The surface this binder covers is a broad, mostly greasy patch, where two exposed target strands are flanked by helices and loops. It belongs to an ImmA/IrrE family metallo-endopeptidase from Ruminococcus, and the binder is a small protein of two helices followed by two strands. Nobody has measured anything here: the structures and the binding effects alike are computational predictions.

Target sequence: MTIFEVVEELKEKYGTTDPFVLCEYLGVKVSVSPLGSLKGLYTYIDNEPVIIISSTIKRIPQLLVCGHELGHHVLHSNIAMQGALREFTFFNMRDKTEAEANRFLANLNIDDDELDALFREGRSVTEAAQILCFPEELLNIKIADMVRRGYEYENYSGNIRLF
Starting binder sequence: EEINFEDLPKEDQERIKSLLEQIKKLVEEGGKLEEILELVIELAQVLVRIFGKGKSSETFVIFFNGQSIYLAISFN

A model of the two together, with the target as the first chain:
């Protein structure tokens, strides 16, 4: 299943895109607390999935961080379940797992049809990001995902050309 | 990508192992989740200090004496 399909199944099953509500449905514990310089974390330890969100960042960043960390739970929690008999092994996951969590977040927040309609109106990526109220980087991730799934776009420094 | 743990400064190796031992002990004893998470936050802060230069997120998988930890961290 693609990340897009995973997200569409969650949206259909639970009827929401709110990552805090999705965490409740999925049995992920969420706390909001001071984290110093960290914005958030997801951990899976002893069959306990937990997301911790910084209490010192603003509400919209909290929402985006929560959705990003939820992506790790949905896509990657199986890695931790593969308990190893090794005495000590330590992996830094490649950028792939972060890229996948960001694709999860982009698909959770941005609909194909809504973004496609904005581009057919002649909107730039910057204008679409302003209209949808998301960071432009998140739209870039969504566009790349849509192109991967067969949308025919070209991106000239934020100007979308339709085929 | 497997980290070559022996290449880290000795102080960092000792701190990470100490945190992992404390987490493992609390998990095995059925310790309070809040205390376990405080140790996980400390571990995350150490890992970001060591591996996070020039980055905004990192993800680690740690297998330690029959325990596994998945840890995804957002920062900066």

Binder strand 1 pairs with the target strand running from Phe88 to Asn92, and binder strand 2 pairs with the one running from Lys39 to Ile45. Binder helix 1 rests on target Phe88, while helix 2 covers target residues such as Leu35, Leu38, Val50, Ile52 and Phe90. Beside strand 2 lie target His68, Glu69 and His72, part of the HExxH motif typical of zinc metallopeptidases. Each mutant below is compared with the reference, meaning the best design so far, and the starting binder is the first reference.

Q: Binder Val61, in strand 1, packs on target Ile79 and Met93, and its backbone hydrogen-bonds with that of Phe91. The mutant carries Val61 to Ile. What is the predicted binding verdict on this substitution?

A: Indifferent: no real change is predicted. Ile61 keeps the same neighbours and the same backbone pairing. The two side chains are both greasy and differ little in size, which probably explains the tie. The reference stays as it is.

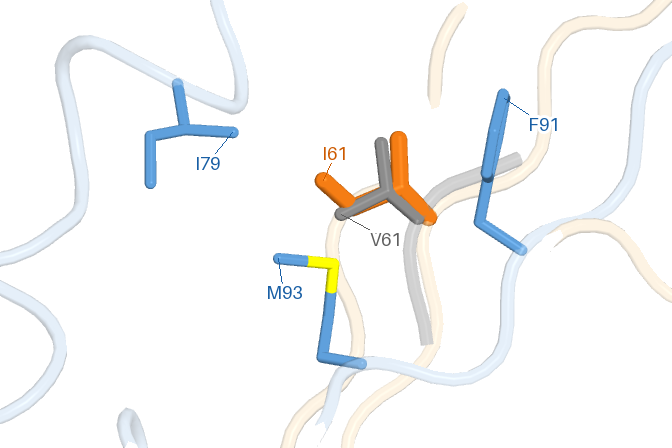
Val61 to Ile, with the old side chain in gray, the new one in orange and target residues Ile79, Phe91 and Met93 in blue. These views use one predicted model apiece and draw its polar contacts as dashes; only those that persist from model to model count as bonds in the text.

Q: Binder Tyr70, in strand 2, packs on target Tyr42, His72, His76 and Ile79. Its side chain hydrogen-bonds to both histidines, and its backbone bonds to Thr43 and Tyr44. Indicate whether Tyr70 to Gln is predicted to raise, lower or preserve binding to the target.

A: It preserves it, as far as the prediction can tell. Gln70 still packs on Tyr42, keeps the backbone bonds and reaches the backbone of His76 with its side chain, but the packing on His72, His76 and Ile79 goes. Perhaps the polar amide makes up for some of the lost ring. The reference is unchanged.

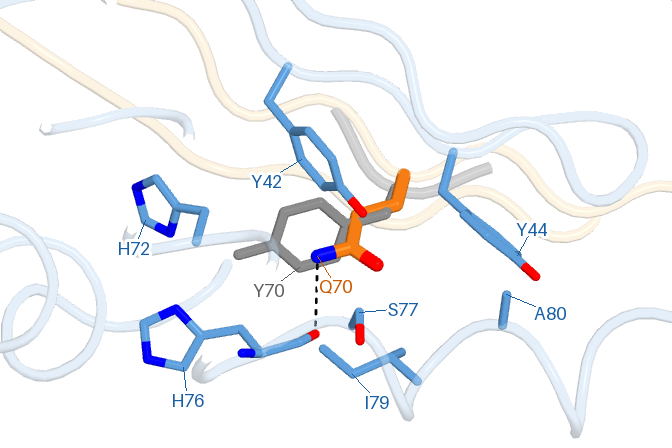
Tyr70 to Gln, beside target residues Tyr42, Tyr44, His72, His76, Ser77, Ile79 and Ala80.

Q: This mutant has two substitutions. Phe5, in the binder's first loop, packs on target Phe88 and becomes Thr; Ile16, in helix 1, only grazes target Phe90 and becomes Val. How would you characterise their joint impact on the modelled bound state?

A: The bound state is predicted to be essentially unaltered. Thr5 rests on Phe88 and Phe90, while Val16 has no lasting contact with the target. Elsewhere, Glu58 loses its hydrogen bond to Asn92. Thr5 still touches the aromatic pair, which may be why so little is lost, though the pair of changes cannot be separated. The reference stands.

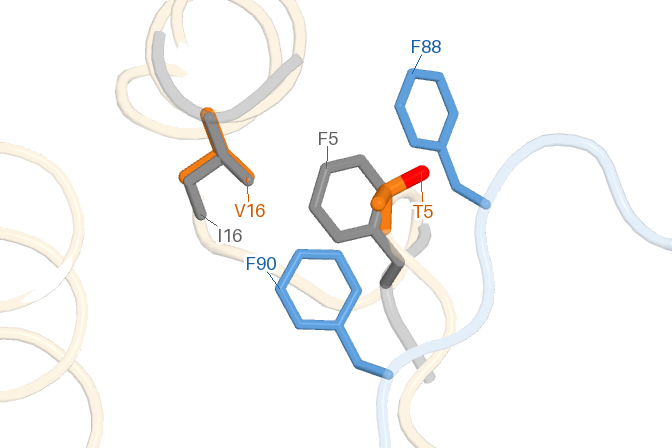
Phe5 to Thr and Ile16 to Val, beside target residues Phe88 and Phe90.

Q: Binder Gln45, in helix 2, packs on target Leu38. Does Gln45 to Glu leave predicted binding unchanged?

A: Yes, unchanged within the doubt of the prediction. Glu45 packs on Leu38 just as Gln45 does. Leu38 is uncharged and offers the new negative charge no partner, so the charge probably counts for little. The reference remains.

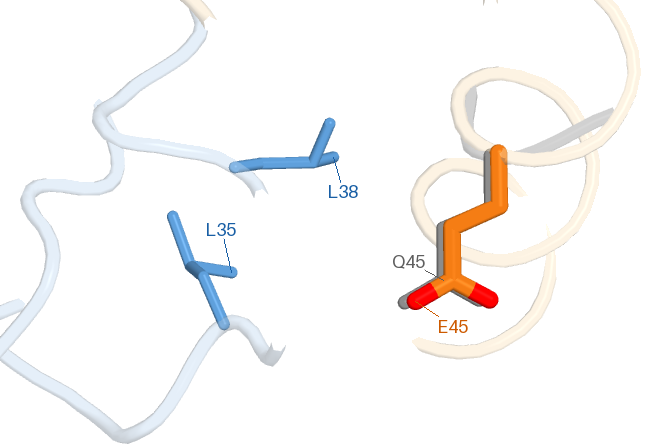
Gln45 to Glu, beside target residues Leu35 and Leu38.

Q: Binder Phe63, in strand 1, packs on target Gly83, Ala84, Thr89 and Phe91, and its backbone pairs with that of Thr89. The mutant replaces this large ring with no side chain at all. Could I trouble you to assess whether Phe63 to Gly is predicted to make this a better or a worse binder?

A: A better binder, by a plain margin in the prediction. Gly63 gives up all the ring's packing but keeps the backbone pairing, and its backbone makes a further hydrogen bond to Thr89. Nearby, Phe5 and Phe51 of the binder now pack on target Phe90. The likely reading is that a bulky aromatic ring suits this spot poorly. This mutant becomes the reference.

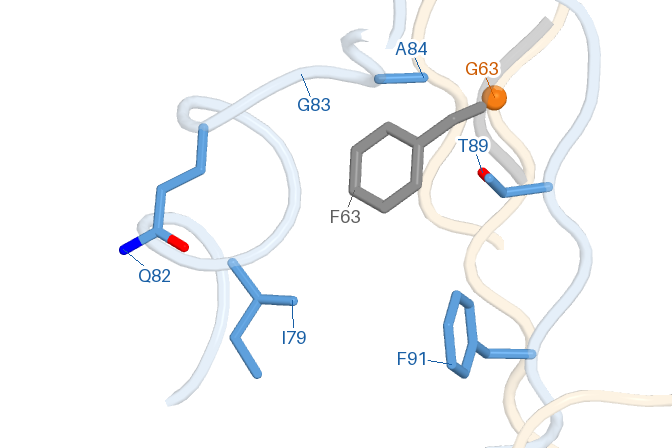
Phe63 to Gly, beside target residues Ile79, Gln82, Gly83, Ala84, Thr89 and Phe91.

Q: Binder Gln45, in helix 2, again rests on target Leu38, now in the reference with Gly63. Is complex formation with the target predicted to be favoured or disfavoured by Gln45 to Lys?

A: Neither; predicted formation is unaffected. Lys45 still packs on Leu38. A positive charge here matters as little as the negative one did, which fits a greasy neighbour that rewards neither. The reference is kept.

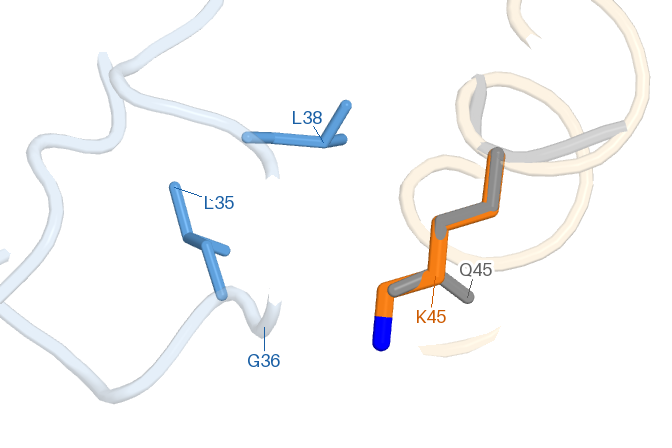
Gln45 to Lys, beside target residues Leu35, Gly36 and Leu38.

Q: Two substitutions come together. Gly63, in strand 1, bonds to target Thr89 through its backbone and becomes Phe again; Ser68, at the start of strand 2, packs on target Gly83 and becomes Pro. What is the predicted binding verdict on the pair?

A: Unfavorable: plainly weaker binding is predicted. Phe63 regains its packing on Gly83, Ala84, Thr89 and Phe91, while Pro68 merely brushes Tyr44 and Ile45. The return of Phe63 is enough to expect a loss, since the earlier swap to Gly was a gain on its own. Whether Pro68 adds harm cannot be told. The reference stays.

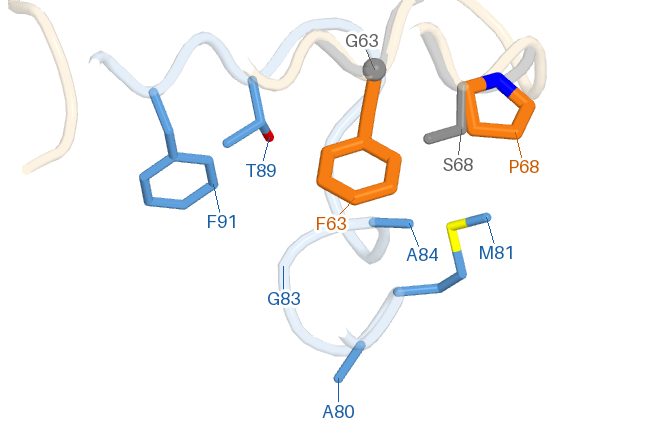
Gly63 to Phe and Ser68 to Pro, beside target residues Ala80, Met81, Gly83, Ala84, Thr89 and Phe91.

Q: Gln67, at the start of strand 2, lightly touches target Ala84 and becomes Val. Ala72, further along the same strand, packs on target His72, pairs by backbone with Tyr42 and becomes Leu. Indicate whether the two substitutions together are predicted to raise, lower or preserve binding.

A: They lower it, and by a large margin in the prediction. Val67 makes no steady contact; Leu72 keeps both the backbone pairing and the packing on His72. The binder's Asn76 loses its backbone bond to Lys39, and Val27 its packing on Ile45. These losses look too modest to explain so large a drop, and the pair does not show which change is to blame. The reference is retained.

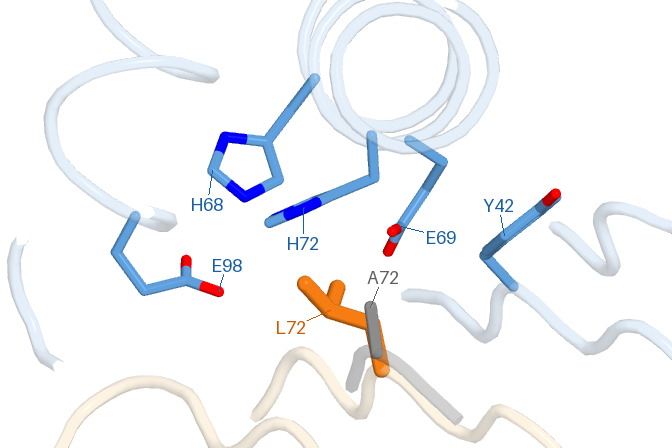
Ala72 to Leu, beside target residues Tyr42, His68, Glu69, His72 and Glu98.

Q: Ala72 of the binder, packed on target His72 and backbone-paired with Tyr42, is now changed alone. How would you characterise the predicted impact of Ala72 to Met on the bound state?

A: The bound state is predicted to be destabilised, plainly so. Met72 keeps the pairing and touches more of the target, adding Tyr42 and His76 to His72. Meanwhile Phe5, Leu47 and Phe51 of the binder lose packing on the target's Phe88 and Phe90. The longer side chain may be too large for this spot, its own new contacts notwithstanding. The reference holds.

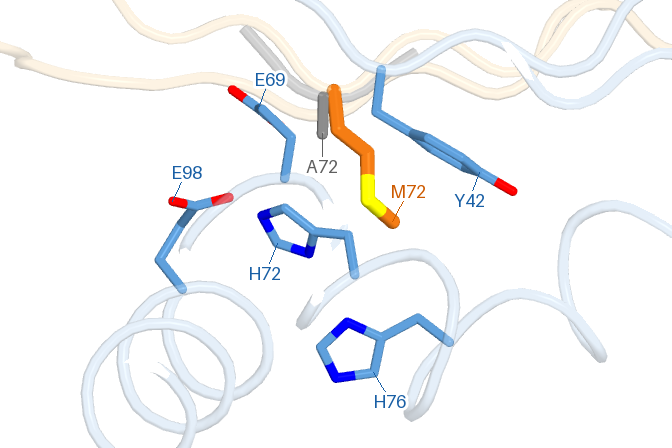
Ala72 to Met, beside target residues Tyr42, Glu69, His72, His76 and Glu98.

Q: At the same strand 2 position, Ala72 again packs on target His72 and pairs with Tyr42. Does Ala72 to Tyr leave predicted binding unchanged?

A: No, predicted binding goes down, by a plain step. Tyr72 packs on Tyr42, His72 and His76 and retains the backbone pairing, yet the binder's Phe5 and Phe51 lose their hold on Phe88 and Phe90. Aromatic neighbours do not rescue it, so size again seems the likelier problem. The reference does not move.

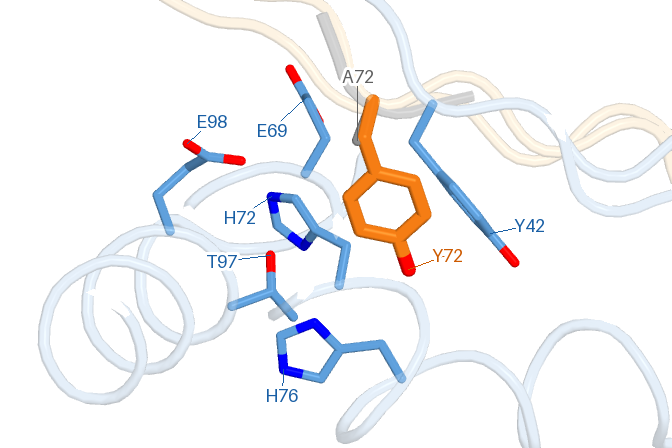
Ala72 to Tyr, beside target residues Tyr42, Glu69, His72, His76, Thr97 and Glu98.

Q: Binder Val40, in helix 2, packs on target Thr43. Could I trouble you to assess whether Val40 to Ile is predicted to make this a better or a worse binder?

A: Neither; it stays comparable in the prediction. Ile40 packs on Thr43 and also reaches Ile45. The slightly larger greasy side chain fits in, but the extra contact appears to be worth little. The reference carries on.

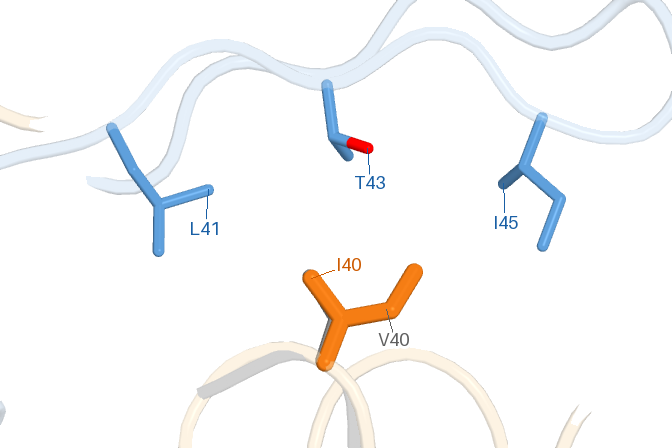
Val40 to Ile, beside target residues Leu41, Thr43 and Ile45.

Q: Here Ile23, in helix 1, which just grazes target Ile45, becomes Leu, and Leu47, in helix 2, which packs on target Phe90, becomes Met. Is complex formation predicted to be favoured or disfavoured by the two together?

A: Neither; predicted formation is unaffected. Leu23 still only grazes Ile45, and Met47 still packs on Phe90, though the binder's Phe60 loses its own contact there. Both swaps exchange one greasy side chain for another of similar size, which probably accounts for the tie. The reference is unaltered.

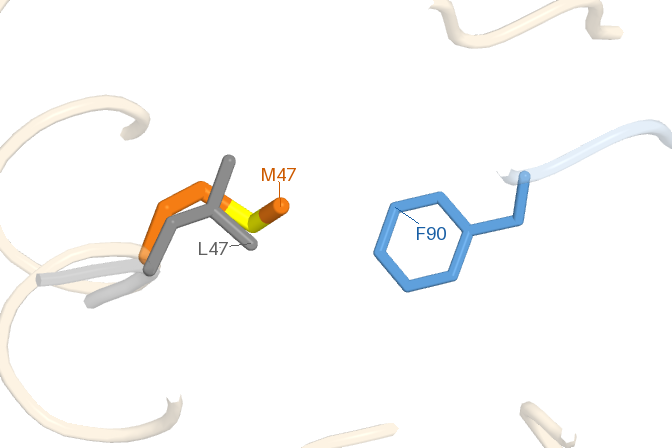
Leu47 to Met, beside target residue Phe90.

Q: Binder Tyr70 in the current reference packs on target Tyr42, His76 and Ala80, hydrogen-bonds to His72 and His76 through its side chain, and holds Thr43 and Tyr44 through its backbone. What is the predicted binding verdict on Tyr70 to Thr?

A: Indifferent: no real change is predicted. Thr70 keeps only the backbone bonds; the packing and the bonds to the histidines all go. As with Gln70, losing the ring costs little, so its contacts probably contribute less than they seem to. The reference persists.

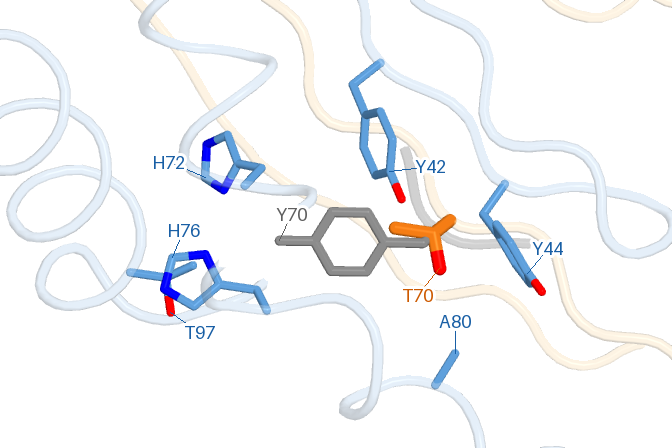
Tyr70 to Thr, beside target residues Tyr42, Tyr44, His72, His76, Ala80 and Thr97.

Q: Ala72, in strand 2, is in its usual place, against target His72 and paired with Tyr42. Indicate whether Ala72 to Pro is predicted to raise, lower or preserve binding.

A: It lowers it, plainly, in the prediction. The model keeps the backbone pairing with Tyr42, and Pro72 packs on both Tyr42 and His72. The contacts therefore do not explain the loss; proline's rigidity and added bulk, awkward within a strand, are a plausible cause. The reference is not replaced.

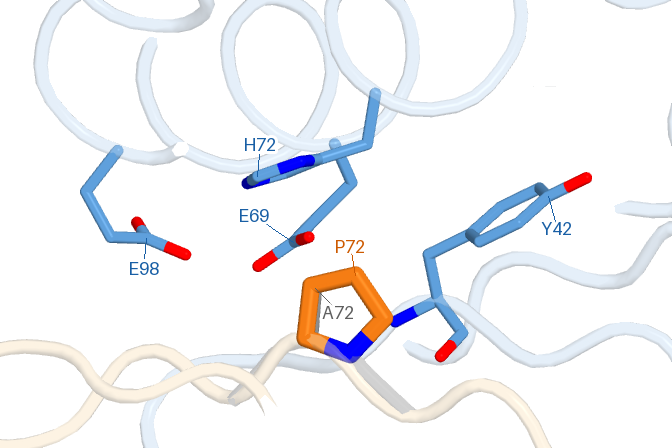
Ala72 to Pro, beside target residues Tyr42, Glu69, His72 and Glu98.

Q: Binder Val61, in strand 1, packs on target Met93 and pairs by backbone with Phe91. How would you characterise the predicted impact of Val61 to Gly on the bound state?

A: The bound state is predicted to be essentially unaltered. Gly61 keeps the pairing with Phe91 but has no side chain to pack on Met93, a contact that the binder's Tyr70 now makes instead. Since Ile61 also made no difference, the side chain here seems to matter little. The reference is as before.

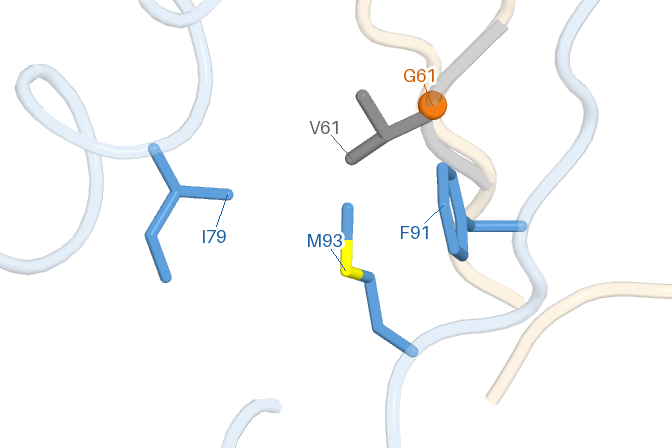
Val61 to Gly, beside target residues Ile79, Phe91 and Met93.

Q: Ile36, in helix 2, lightly touches target Ile45 and becomes Met, while Phe64, at the end of strand 1, packs on target Phe88 and becomes His. Do these two substitutions leave predicted binding unchanged?

A: Yes, unchanged as far as the prediction can tell. Met36 grazes Ile45 and Asp46; His64 leaves Phe88 and lightly touches Glu87. Other binder residues still cover Phe88, which may soften the loss, but the two effects cannot be separated. The reference is kept once more.

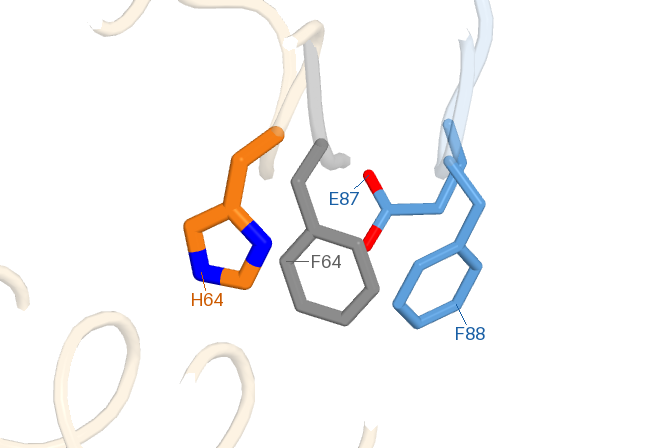
Phe64 to His, beside target residues Glu87 and Phe88.

Q: Binder Ser74, near the end of strand 2, pairs by backbone with target Lys39 and Gly40, and its side chain hydrogen-bonds to Glu69. Could I trouble you to assess whether Ser74 to Val is predicted to make this a better or a worse binder?

A: A better binder, by a plain margin in the prediction. Val74 keeps the backbone pairing and gives up the bond to Glu69, packing instead on Lys39, Val65 and His68. Burying a greasy side chain against these neighbours probably outweighs the one polar bond. This mutant becomes the reference.

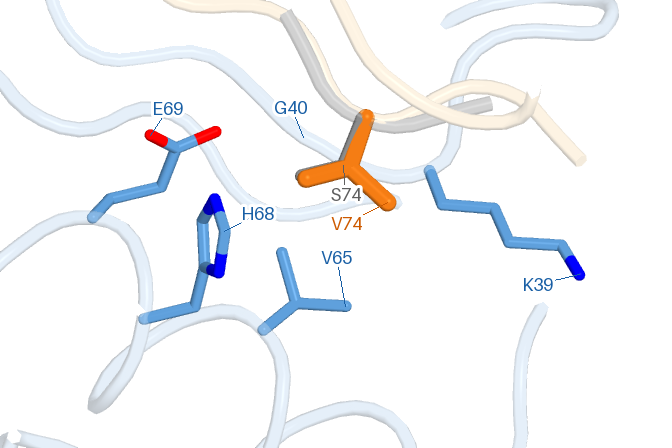
Ser74 to Val, beside target residues Lys39, Gly40, Val65, His68 and Glu69.

Q: Two substitutions are made at once. Gly63, in strand 1, bonds to target Thr89 through its backbone and becomes Asn. Tyr70, in strand 2, packs on Tyr42, His72, His76, Ile79 and Ala80, hydrogen-bonds to both histidines and becomes Leu. Is complex formation predicted to be favoured or disfavoured by the pair?

A: Favoured, plainly, in the prediction. Asn63 packs on Ala84, keeps the backbone pairing and adds a side-chain hydrogen bond to Thr89. Leu70 packs on Tyr42 alone and keeps its backbone bonds to Thr43 and Tyr44. Elsewhere, Ser56 and Ser57 of the binder now pack on target Phe163. A small polar side chain facing Thr89 is a sensible fit, but the gain belongs to the pair, as neither change is tested alone. This mutant becomes the reference.

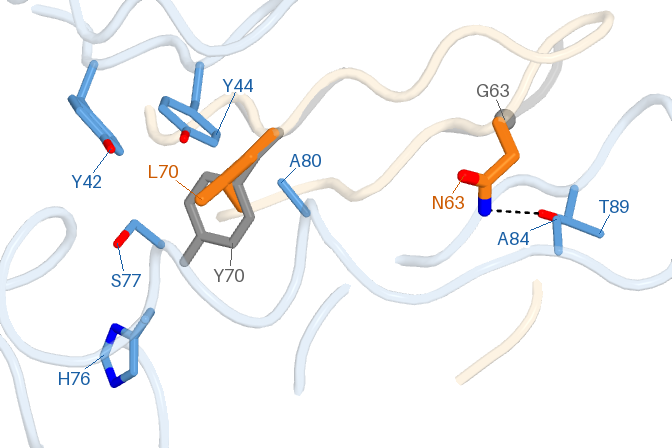
Tyr70 to Leu and Gly63 to Asn, beside target residues Tyr42, Tyr44, His76, Ser77, Ala80, Ala84 and Thr89.

That last mutant is the best design overall, and it is predicted to bind far better than the starting binder. It differs from the start by Phe63 to Asn, Tyr70 to Leu and Ser74 to Val.

Final binder sequence: EEINFEDLPKEDQERIKSLLEQIKKLVEEGGKLEEILELVIELAQVLVRIFGKGKSSETFVINFNGQSILLAIVFN

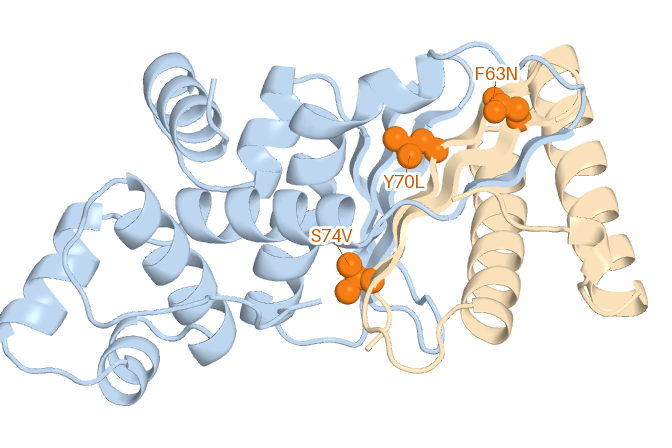
The whole final complex, with the target in pale blue, the binder in pale orange and the side chains that differ from the start as orange spheres.

Q: What, then, does this target want from a binder?

A: The predictions favor two binder strands that keep their backbone pairing with the target's, around Thr89 to Met93 on one side and Lys39 to Tyr44 on the other. In every mutant tried within these strands, the pairing at the changed position survives where it existed, so it is the side chains that need choosing.

Position 74 carries the clearest positive lesson: a greasy Val against Lys39, Val65 and His68 is favored over Ser. Position 72 wants to stay small. Met, Tyr and Pro are each predicted to weaken binding there, and Leu does so badly in company with Val67, even though these mutants keep or extend the contacts at that position.

Position 63 should avoid a large aromatic ring: Gly is favored over Phe, and Asn does well alongside Leu70. At position 70, Tyr's bonds to the histidines look dispensable, since Gln and Thr each match it; Leu is promising, but only as part of that same pair.

Other positions look forgiving. Position 61 accepts Val, Ile or Gly, position 45 accepts a neutral or charged side chain against Leu38, and position 40 accepts Val or Ile. Thr5, Met47 and His64 are also tolerated, each tested with a second change. The greasy helix residues Leu20, Leu37, Ile41 and Val48 cover Phe88, Val50, Ile52, Leu35 and Leu38 throughout, but were never varied, so their worth remains an assumption.

The broad caution is that more contact is not the same as better predicted binding: a small side chain in a tight place, or a greasy one against greasy neighbours, is favored over sheer bulk.